Interviewer: The target is a bacterial four helix bundle protein.

Target sequence: MAQYEHLPIYKLTYDLLIRTMTATKDFPREYKYTLGQKMKDEIIELVVLIYKANSAVDKEQHIAMILERVQVIQLLMRLSHDMKILTRKHYAAIAEMTDSLARQAQGWQKSSGKRKPERDQVAANSGA

Starting nanobody, numbered sequentially along the chain: QVQLQQSGGGLVQAGGSLRLSCAASGRTSRILAMGWFRQAPGKEREFVGGIVLKLNLITYADSVRGRFTISRDDAKATVYLQMNSLKPEDTAVYYCATLQRISGSPRFQFERIWGQGTQVTVSS

Predicted complex (target, then binder):
């Protein structure tokens, strides 16, 4: 079977895609094929990464990419809301879902038995 | 922590052109998006155009599409707004803005930093 389909993170990501399709349906045409399309593409990438992480022996890089993609999605959602093309109601729902998704990915990262290079990673991310 | 310095602007006749610059300094590696907003007298600040840097995704408000162009110079941490075919309706104070990730936040939240603003006046 597709073991990843019963993971909470997969179910949440699928629900996020459906919600985003609904929210972007109302976008003005000039934003639908830029911001709207990009949001959906990024969430589809999350689905692919969840599949890869579940199938991989070494999950660490795939889960790190999941966390990166969630940040991109959050950025696009915030931008859309600031531009007043994503309603406050849709933005609030999507923000809650992406926050939960990030927490689940972080939990998955820990439960995969990974030991730190997290100190070096945090320093690199913060040390620009 | 990030600071924005705007330059450009001024008075120009309808049909003319201006180029605005927005140079970022400080911890610029945290900047995720940069863009332009404008505010005409008595009106709310409105989006003009912006770029999501990692994706090179550029988006324009419908009112400026085809007339305004955004470009970037990553070495200088600078974004440009080329404004062509200017109309009196484009008269406003133009603000550069960024979105950047708040470091150490327990949630993925973004901070917006504004430039000081520059006046663009388009005469008939």
């Amino acid at each position: 079977m597709a073991q990843y389909e019963h993971l909470p993170i997969y179910k949440l990501t699928y629900d996020l895609l459906i919600r985003t399709m609904t929210a972007t349906k109302d976008f003005p045409r000039e934003y639908k094929y830029t911001l709207g399309q990009k949001m959906k593409d990024e969430i589809i990438e999350l689905v692919v990464l969840i599949y890869k992480a579940n199938s991989a022996v070494d999950k660490e890089q795939h889960i790190a990419m999941i966390l990166e993609r969630v940040q991109v999605i959050q950025l696009l959602m915030r931008l859309s809301h600031d531009m007043k093309i994503l309603t406050r109601k849709h933005y609030a729902a999507i923000a809650e879902m992406t926050d939960s998704l990030a927490r689940q990915a972080q939990g998955w990262q820990k439960s995969s038995g990974k030991r730190k290079p997290e100190r070096d990673q945090v320093a690199a991310n913060s040390g620009a | 922590q990030v600071q924005l310095q705007q330059s450009g602007g001024g008075l120009v006749q309808a049909g003319g052109s201006l180029r605005l610059s927005c140079a970022a300094s400080g911890r610029t590696s945290r900047i995720l998006a940069m863009g332009w907003f404008r505010q005409a007298p008595g009106k709310e600040r409105e989006f003009v155009g912006g770029i999501v840097l990692k994706l090179n995704l550029i988006t324009y408000a419908d009112s400026v599409r085809g007339r305004f162009t955004i470009s970037r110079d990553d070495a200088k941490a600078t974004v440009y707004l080329q404004m062509n075919s200017l109309k009196p309706e484009d008269t406003a104070v133009y603000y550069c803005a960024t979105l950047q990730r708040i470091s150490g936040s327990p949630r993925f939240q973004f901070e917006r930093i504004w430039g000081q603003g520059t006046q663009v006046t388009v005469s008939s």

Designer: All structures here are computed, and every change in binding is a prediction rather than a measurement.

Interviewer: The first design combines L55->T and L57->F in the binder's CDR2 with P106->G in CDR3. L55 lies against the target's K38, V72 and L76, L57 meets T34 and K38, and P106 has no lasting contact. What happens?

Designer: Predicted affinity rises, making this the best design so far. T55 keeps only V72, while F57 reaches the target's L35, K38 and L76, and G106 stays free. The binder's F47 gains target L79 and its V52 gains L75, though its R107 loses a salt bridge to D99. The ring may suit that leucine patch, but this design cannot separate the three substitutions.

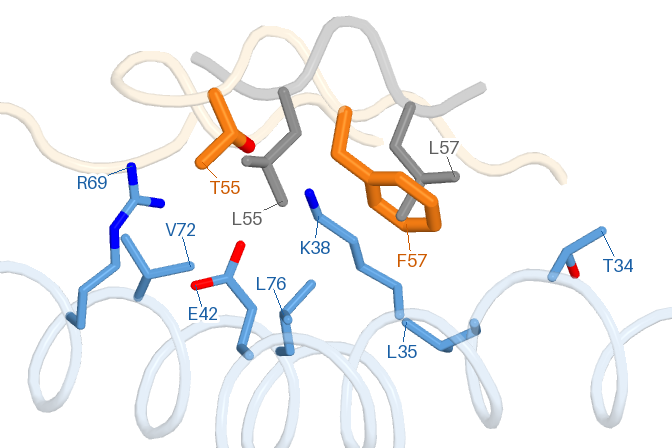
L57->F and L55->T near target L35, K38, V72 and L76, with old side chains gray, new ones orange and target residues blue. Only one of the repeated predictions is pictured each time, with dashes for its possible hydrogen bonds; the text follows the consensus of the predictions, so the two can differ.

Interviewer: With those carried forward, what about F110->W? This CDR3 phenylalanine rests on the target's Q74, L75 and R78.

Designer: It is predicted to weaken binding greatly, so F110 stays. Tryptophan still meets Q74 and L75 but not R78. Its larger ring system may fit poorly against this helix.

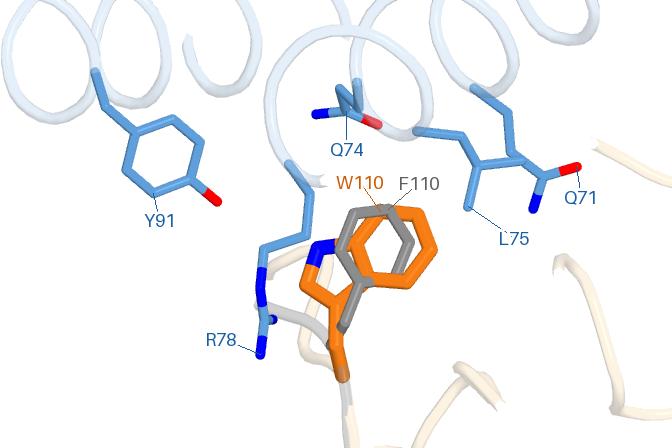
F110->W beside target Q74, L75 and R78.

Interviewer: Also in CDR3, R112 forms a salt bridge with the target's D82 while sitting near the similarly charged R78. How does R112->Q do?

Designer: Predicted binding is sharply reduced, and R112 is retained. The variant has no reliable placement on the target. Neutral glutamine cannot form the salt bridge, which probably matters more than any repulsion from R78.

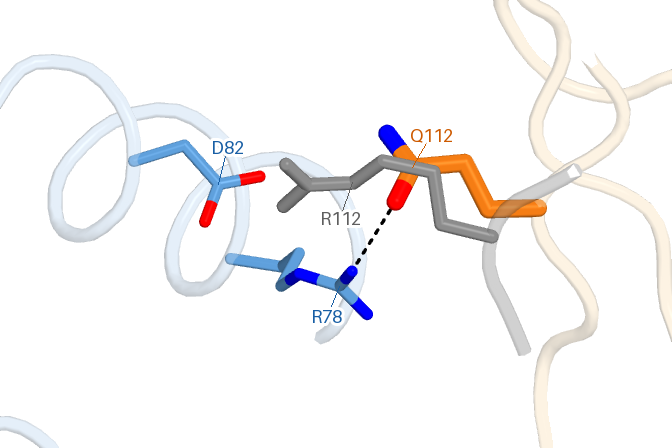
R112->Q with target R78 and D82.

Interviewer: Back in CDR2, T55 sits against the target's V72. What does T55->S do?

Designer: It is predicted to diminish binding, so threonine remains. Serine only grazes V72. It lacks threonine's methyl group, which suggests that this spot benefits from nonpolar contact.

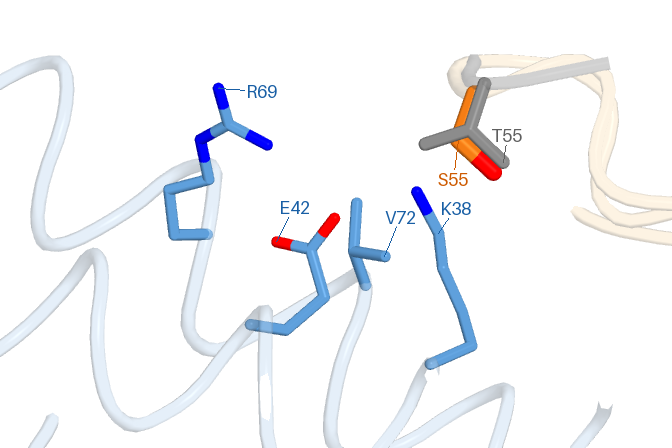
T55->S near target K38 and V72.

Interviewer: And F57->D, where the binder's ring covers the target's L35, K38 and L76?

Designer: Predicted affinity falls steeply, and the substitution is dropped. No dependable complex emerges. Aspartate might in principle pair with K38, but removing the ring and putting a charge beside leucines is likely to cost much more.

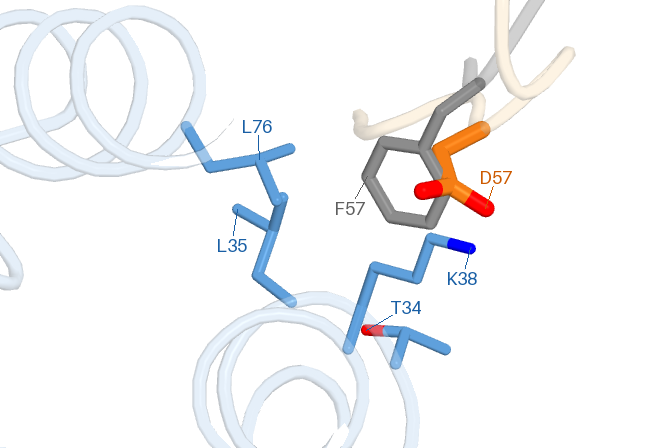
F57->D among target T34, L35, K38 and L76.

Interviewer: What about F110->L, at the binder position that meets the target's Q74, L75 and R78?

Designer: Predicted binding is essentially unchanged, and the best design so far keeps F110. Leucine holds Q74 and L75, and the binder's F108 picks up target L67. Both leucine and tryptophan lose R78, so that loss alone cannot explain tryptophan's result. Excess bulk is the likelier cause.

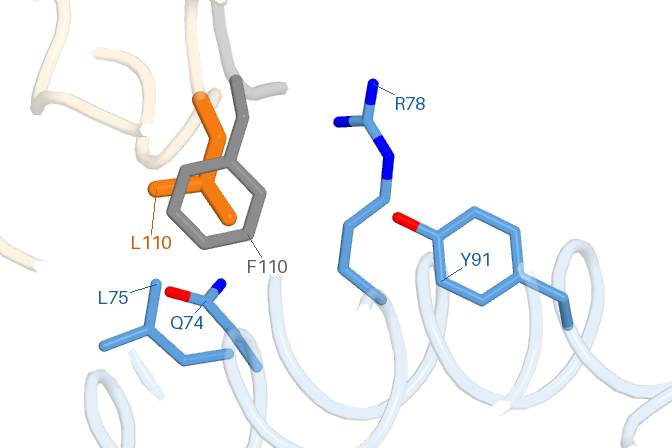
F110->L beside target Q74, L75 and R78.

Interviewer: In CDR3, F108 touches the target's Q74, Y91, A95 and D99, with a backbone hydrogen bond to D99. What follows from F108->W?

Designer: Predicted affinity stays about level, so F108 stays too. Tryptophan meets Q71, Q74 and A102 and preserves the backbone bond, while the binder's R107 regains its salt bridge to D99. This site seems to have room for either ring.

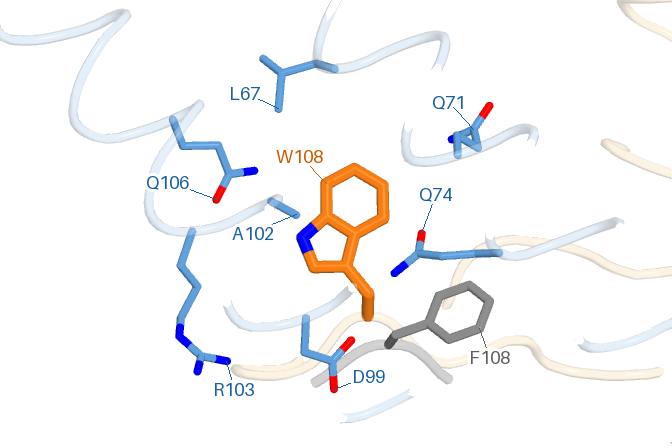
F108->W near target Q71, Q74, D99 and A102.

Interviewer: Over in CDR1, L32 leans on the target's Q71 and L75. What does L32->G bring?

Designer: It is predicted to boost binding greatly, and this becomes the best design so far. Glycine scarcely reaches L75. The binder's R101 now rests on Q71, while its F108 loses Q74. Those contacts do not explain so large a gain. Removing the side chain may relieve crowding, or glycine may let the loop take a more suitable shape.

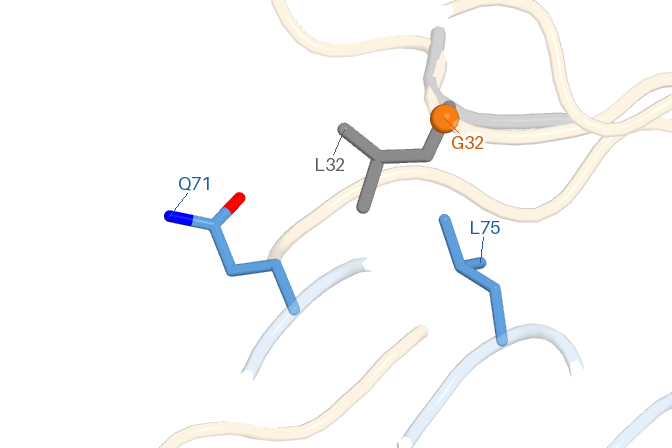
L32->G next to target Q71 and L75.

Interviewer: With G32 in place, the binder's F57 contacts the target's T34, L35, K38 and L76. How does F57->L, restoring the starting residue, compare?

Designer: Predicted binding is reduced, so F57 is kept. Leucine merely brushes L35 and L76, although the binder's R65 gains target Y31. This isolates one substitution from the first design and suggests that the ring covers the patch better than leucine can.

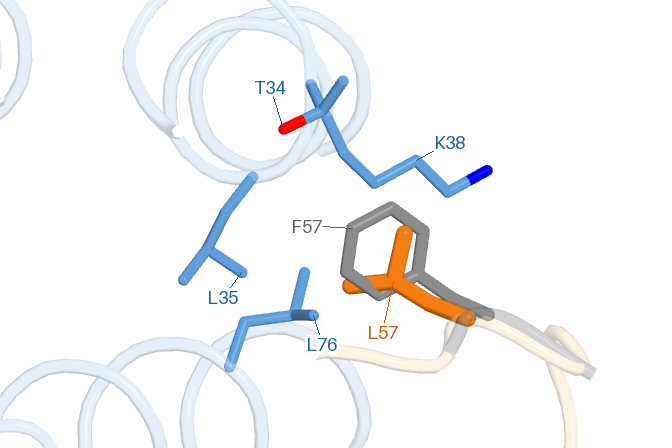
F57->L among target T34, L35, K38 and L76.

Interviewer: Now take G32->H, F57->Y and R107->L together. G32 is only just in reach of the target's L75, F57 covers T34, L35, K38 and L76, and R107 in CDR3 has no consistent partner.

Designer: The combination is predicted to weaken binding severely, and none of it is adopted. The complex is too uncertain for reading contacts. Histidine could bring back crowding at position 32, but this design alone cannot assign the blame.

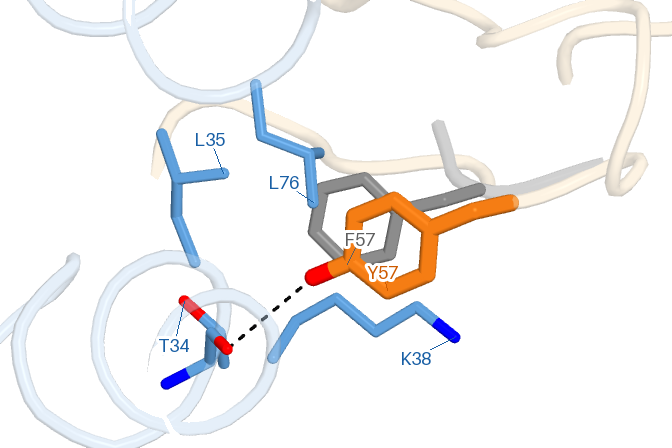
F57->Y with target T34, L35, K38 and L76.

Interviewer: What about V52->A, F57->D and R112->G? V52 in CDR2 touches the target's L75, F57 lies on the patch around L35 and L76, and R112 pairs with D82.

Designer: Predicted affinity falls a long way, so the best design so far stands. Again there is no trustworthy placement. F57->D was already very costly alone, and glycine removes the salt bridge, so we learn nothing separate about V52->A.

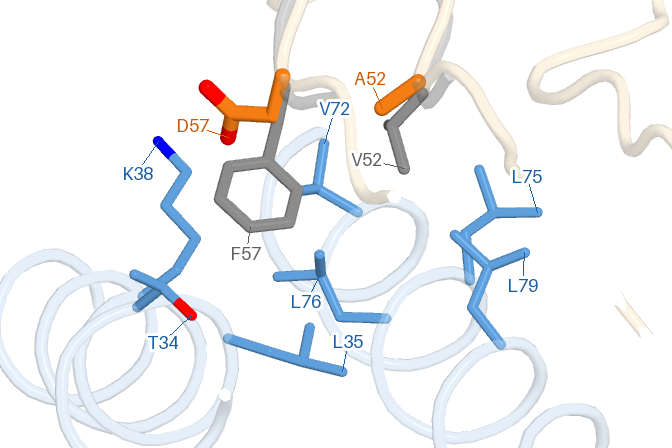
F57->D and V52->A, laid onto the earlier design's pose, near target L35, K38, L75 and L76.

Interviewer: The binder's T55 still contacts the target's V72. What comes of T55->I?

Designer: It is predicted to strengthen binding, and I55 joins the best design so far. Isoleucine reaches both V72 and L76, and the binder's T59 gains target L79. Isoleucine branches like threonine but is longer and wholly nonpolar. Together with serine's result, that suggests hydrophobic coverage helps here.

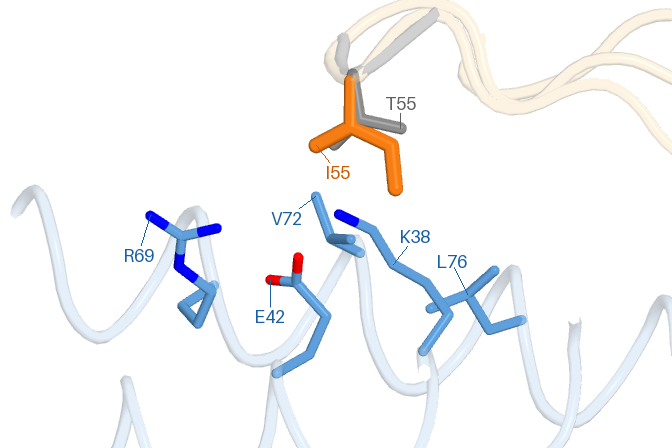
T55->I beside target V72 and L76.

Interviewer: T59, in CDR2, now lies against the target's L79 and M83. What about T59->Y?

Designer: Predicted affinity falls, and T59 stays. Tyrosine meets L35 and M83, and the nanobody shifts on the target. The binder's A33 gains L75 and L79, and its D62 gains a backbone hydrogen bond to E30. However, its framework residues F37 and F47 lose D82, and F47 also loses L79. The ring probably needs more space than the earlier arrangement allows.

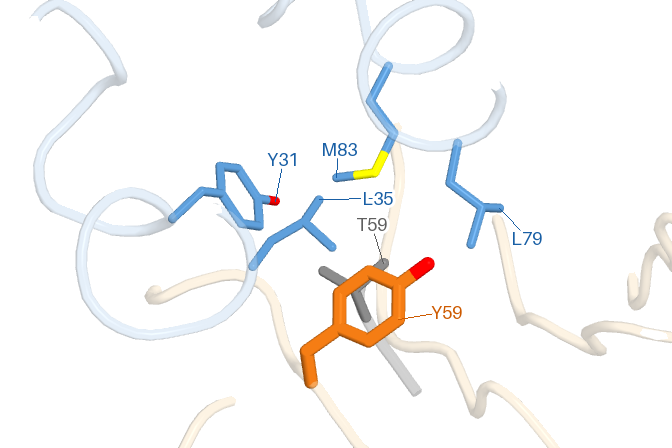
T59->Y near target L35, L79 and M83.

Interviewer: How does G32->D fare, given that the binder's glycine hardly meets the target's L75?

Designer: Predicted binding is greatly reduced, so glycine remains. Aspartate does press against L75, but the binder's F37 and F47 lose D82, and its K54 loses V72. A charge against leucine is likely unfavorable. Since the uncharged L32 also trails glycine, space or backbone freedom probably matters as well.

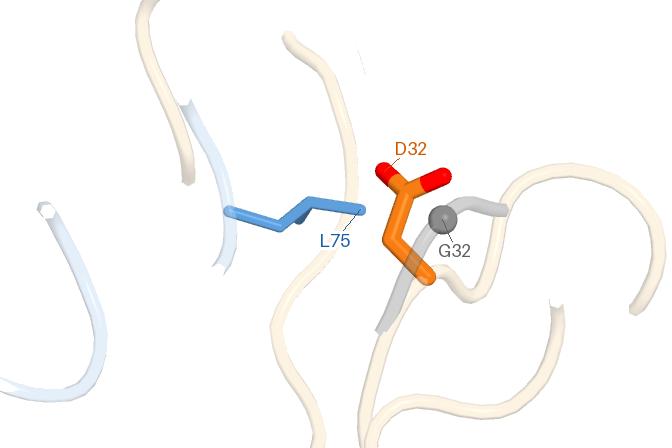
G32->D next to target L75.

Interviewer: Consider I55->V, R107->I and R112->S. The binder's I55 covers the target's V72 and L76, R107 has no stable contact, and R112 bridges to D82 near R78.

Designer: Together they are predicted to diminish binding heavily, and all are discarded. V55 meets K38 and V72 but not L76, and I107 skims Q106. S112 hydrogen bonds to R78 in place of the salt bridge, and the binder's F37 and F47 lose D82. Losing the bridge is a plausible cause, given R112->Q, but it is not isolated here.

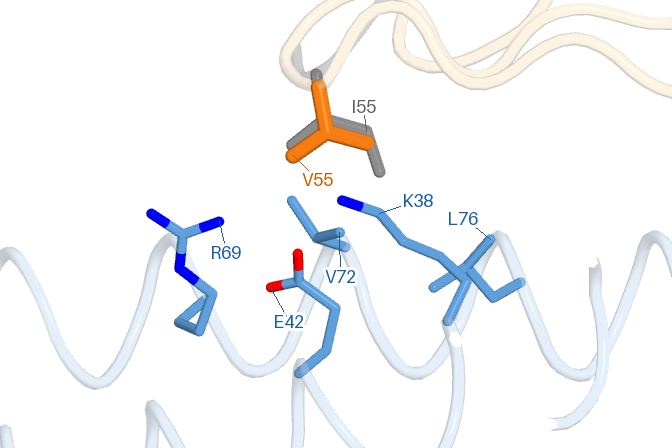
I55->V near target K38, V72 and L76.

Interviewer: And F57->Y by itself, where the binder's ring sits on the target's L35, K38 and L76?

Designer: Predicted binding is about the same, so F57 is retained. Tyrosine keeps those contacts and adds a hydrogen bond to the backbone of L35. The binder's V52 gains L76 and L79, while its T59 loses L79. The ring appears to be what counts, and the earlier loss with G32->H and R107->L probably does not come from tyrosine alone.

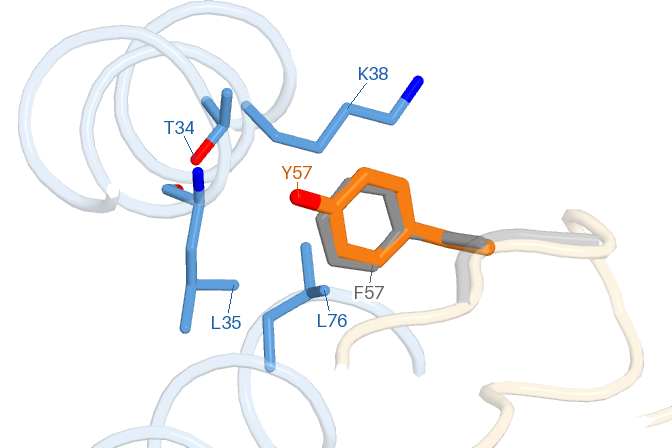
F57->Y among target T34, L35, K38 and L76.

Interviewer: Which design is the best overall?

Designer: The one carrying L32->G, L55->I, L57->F and P106->G, though P106->G is never tested alone. Its predicted binding is greatly improved over the start, and its interface is modelled with confidence.

Final sequence: QVQLQQSGGGLVQAGGSLRLSCAASGRTSRIGAMGWFRQAPGKEREFVGGIVLKINFITYADSVRGRFTISRDDAKATVYLQMNSLKPEDTAVYYCATLQRISGSGRFQFERIWGQGTQVTVSS

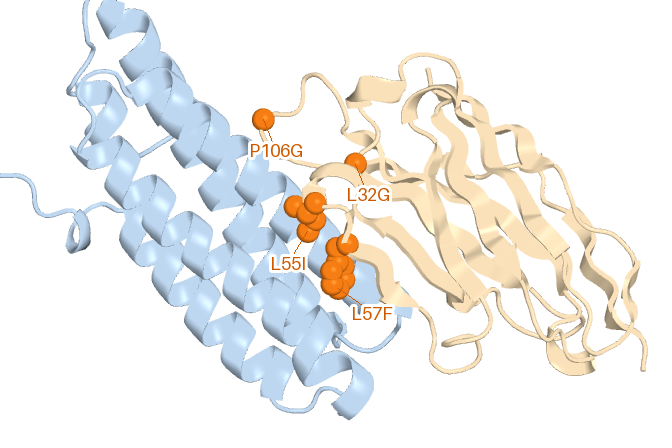
The whole final complex, target pale blue and binder pale orange, with side chains that differ from the start as orange spheres.

Interviewer: What does this target want from a binder?

Designer: The predictions favor nonpolar coverage of the target's helical face at L35, V72, L75, L76, L79 and M83. On the binder, that means phenylalanine or tyrosine at 57, isoleucine at 55 and a compact residue such as threonine at 59, supported by F47, V52 and L99. Position 110 takes phenylalanine or leucine against the target's L75, while 108 accepts phenylalanine or tryptophan. Glycine is preferred at 32.

Among polar contacts, the predictions favor keeping the binder's R112 paired with the target's D82. The binder's K54 also pairs with E68, and its R101 and R65 hydrogen bond to Q71 and Y31, though none of these is varied. The predictions argue against aspartate at binder positions 32 and 57, serine at 55, tyrosine at 59, tryptophan at 110 and giving up the arginine at 112.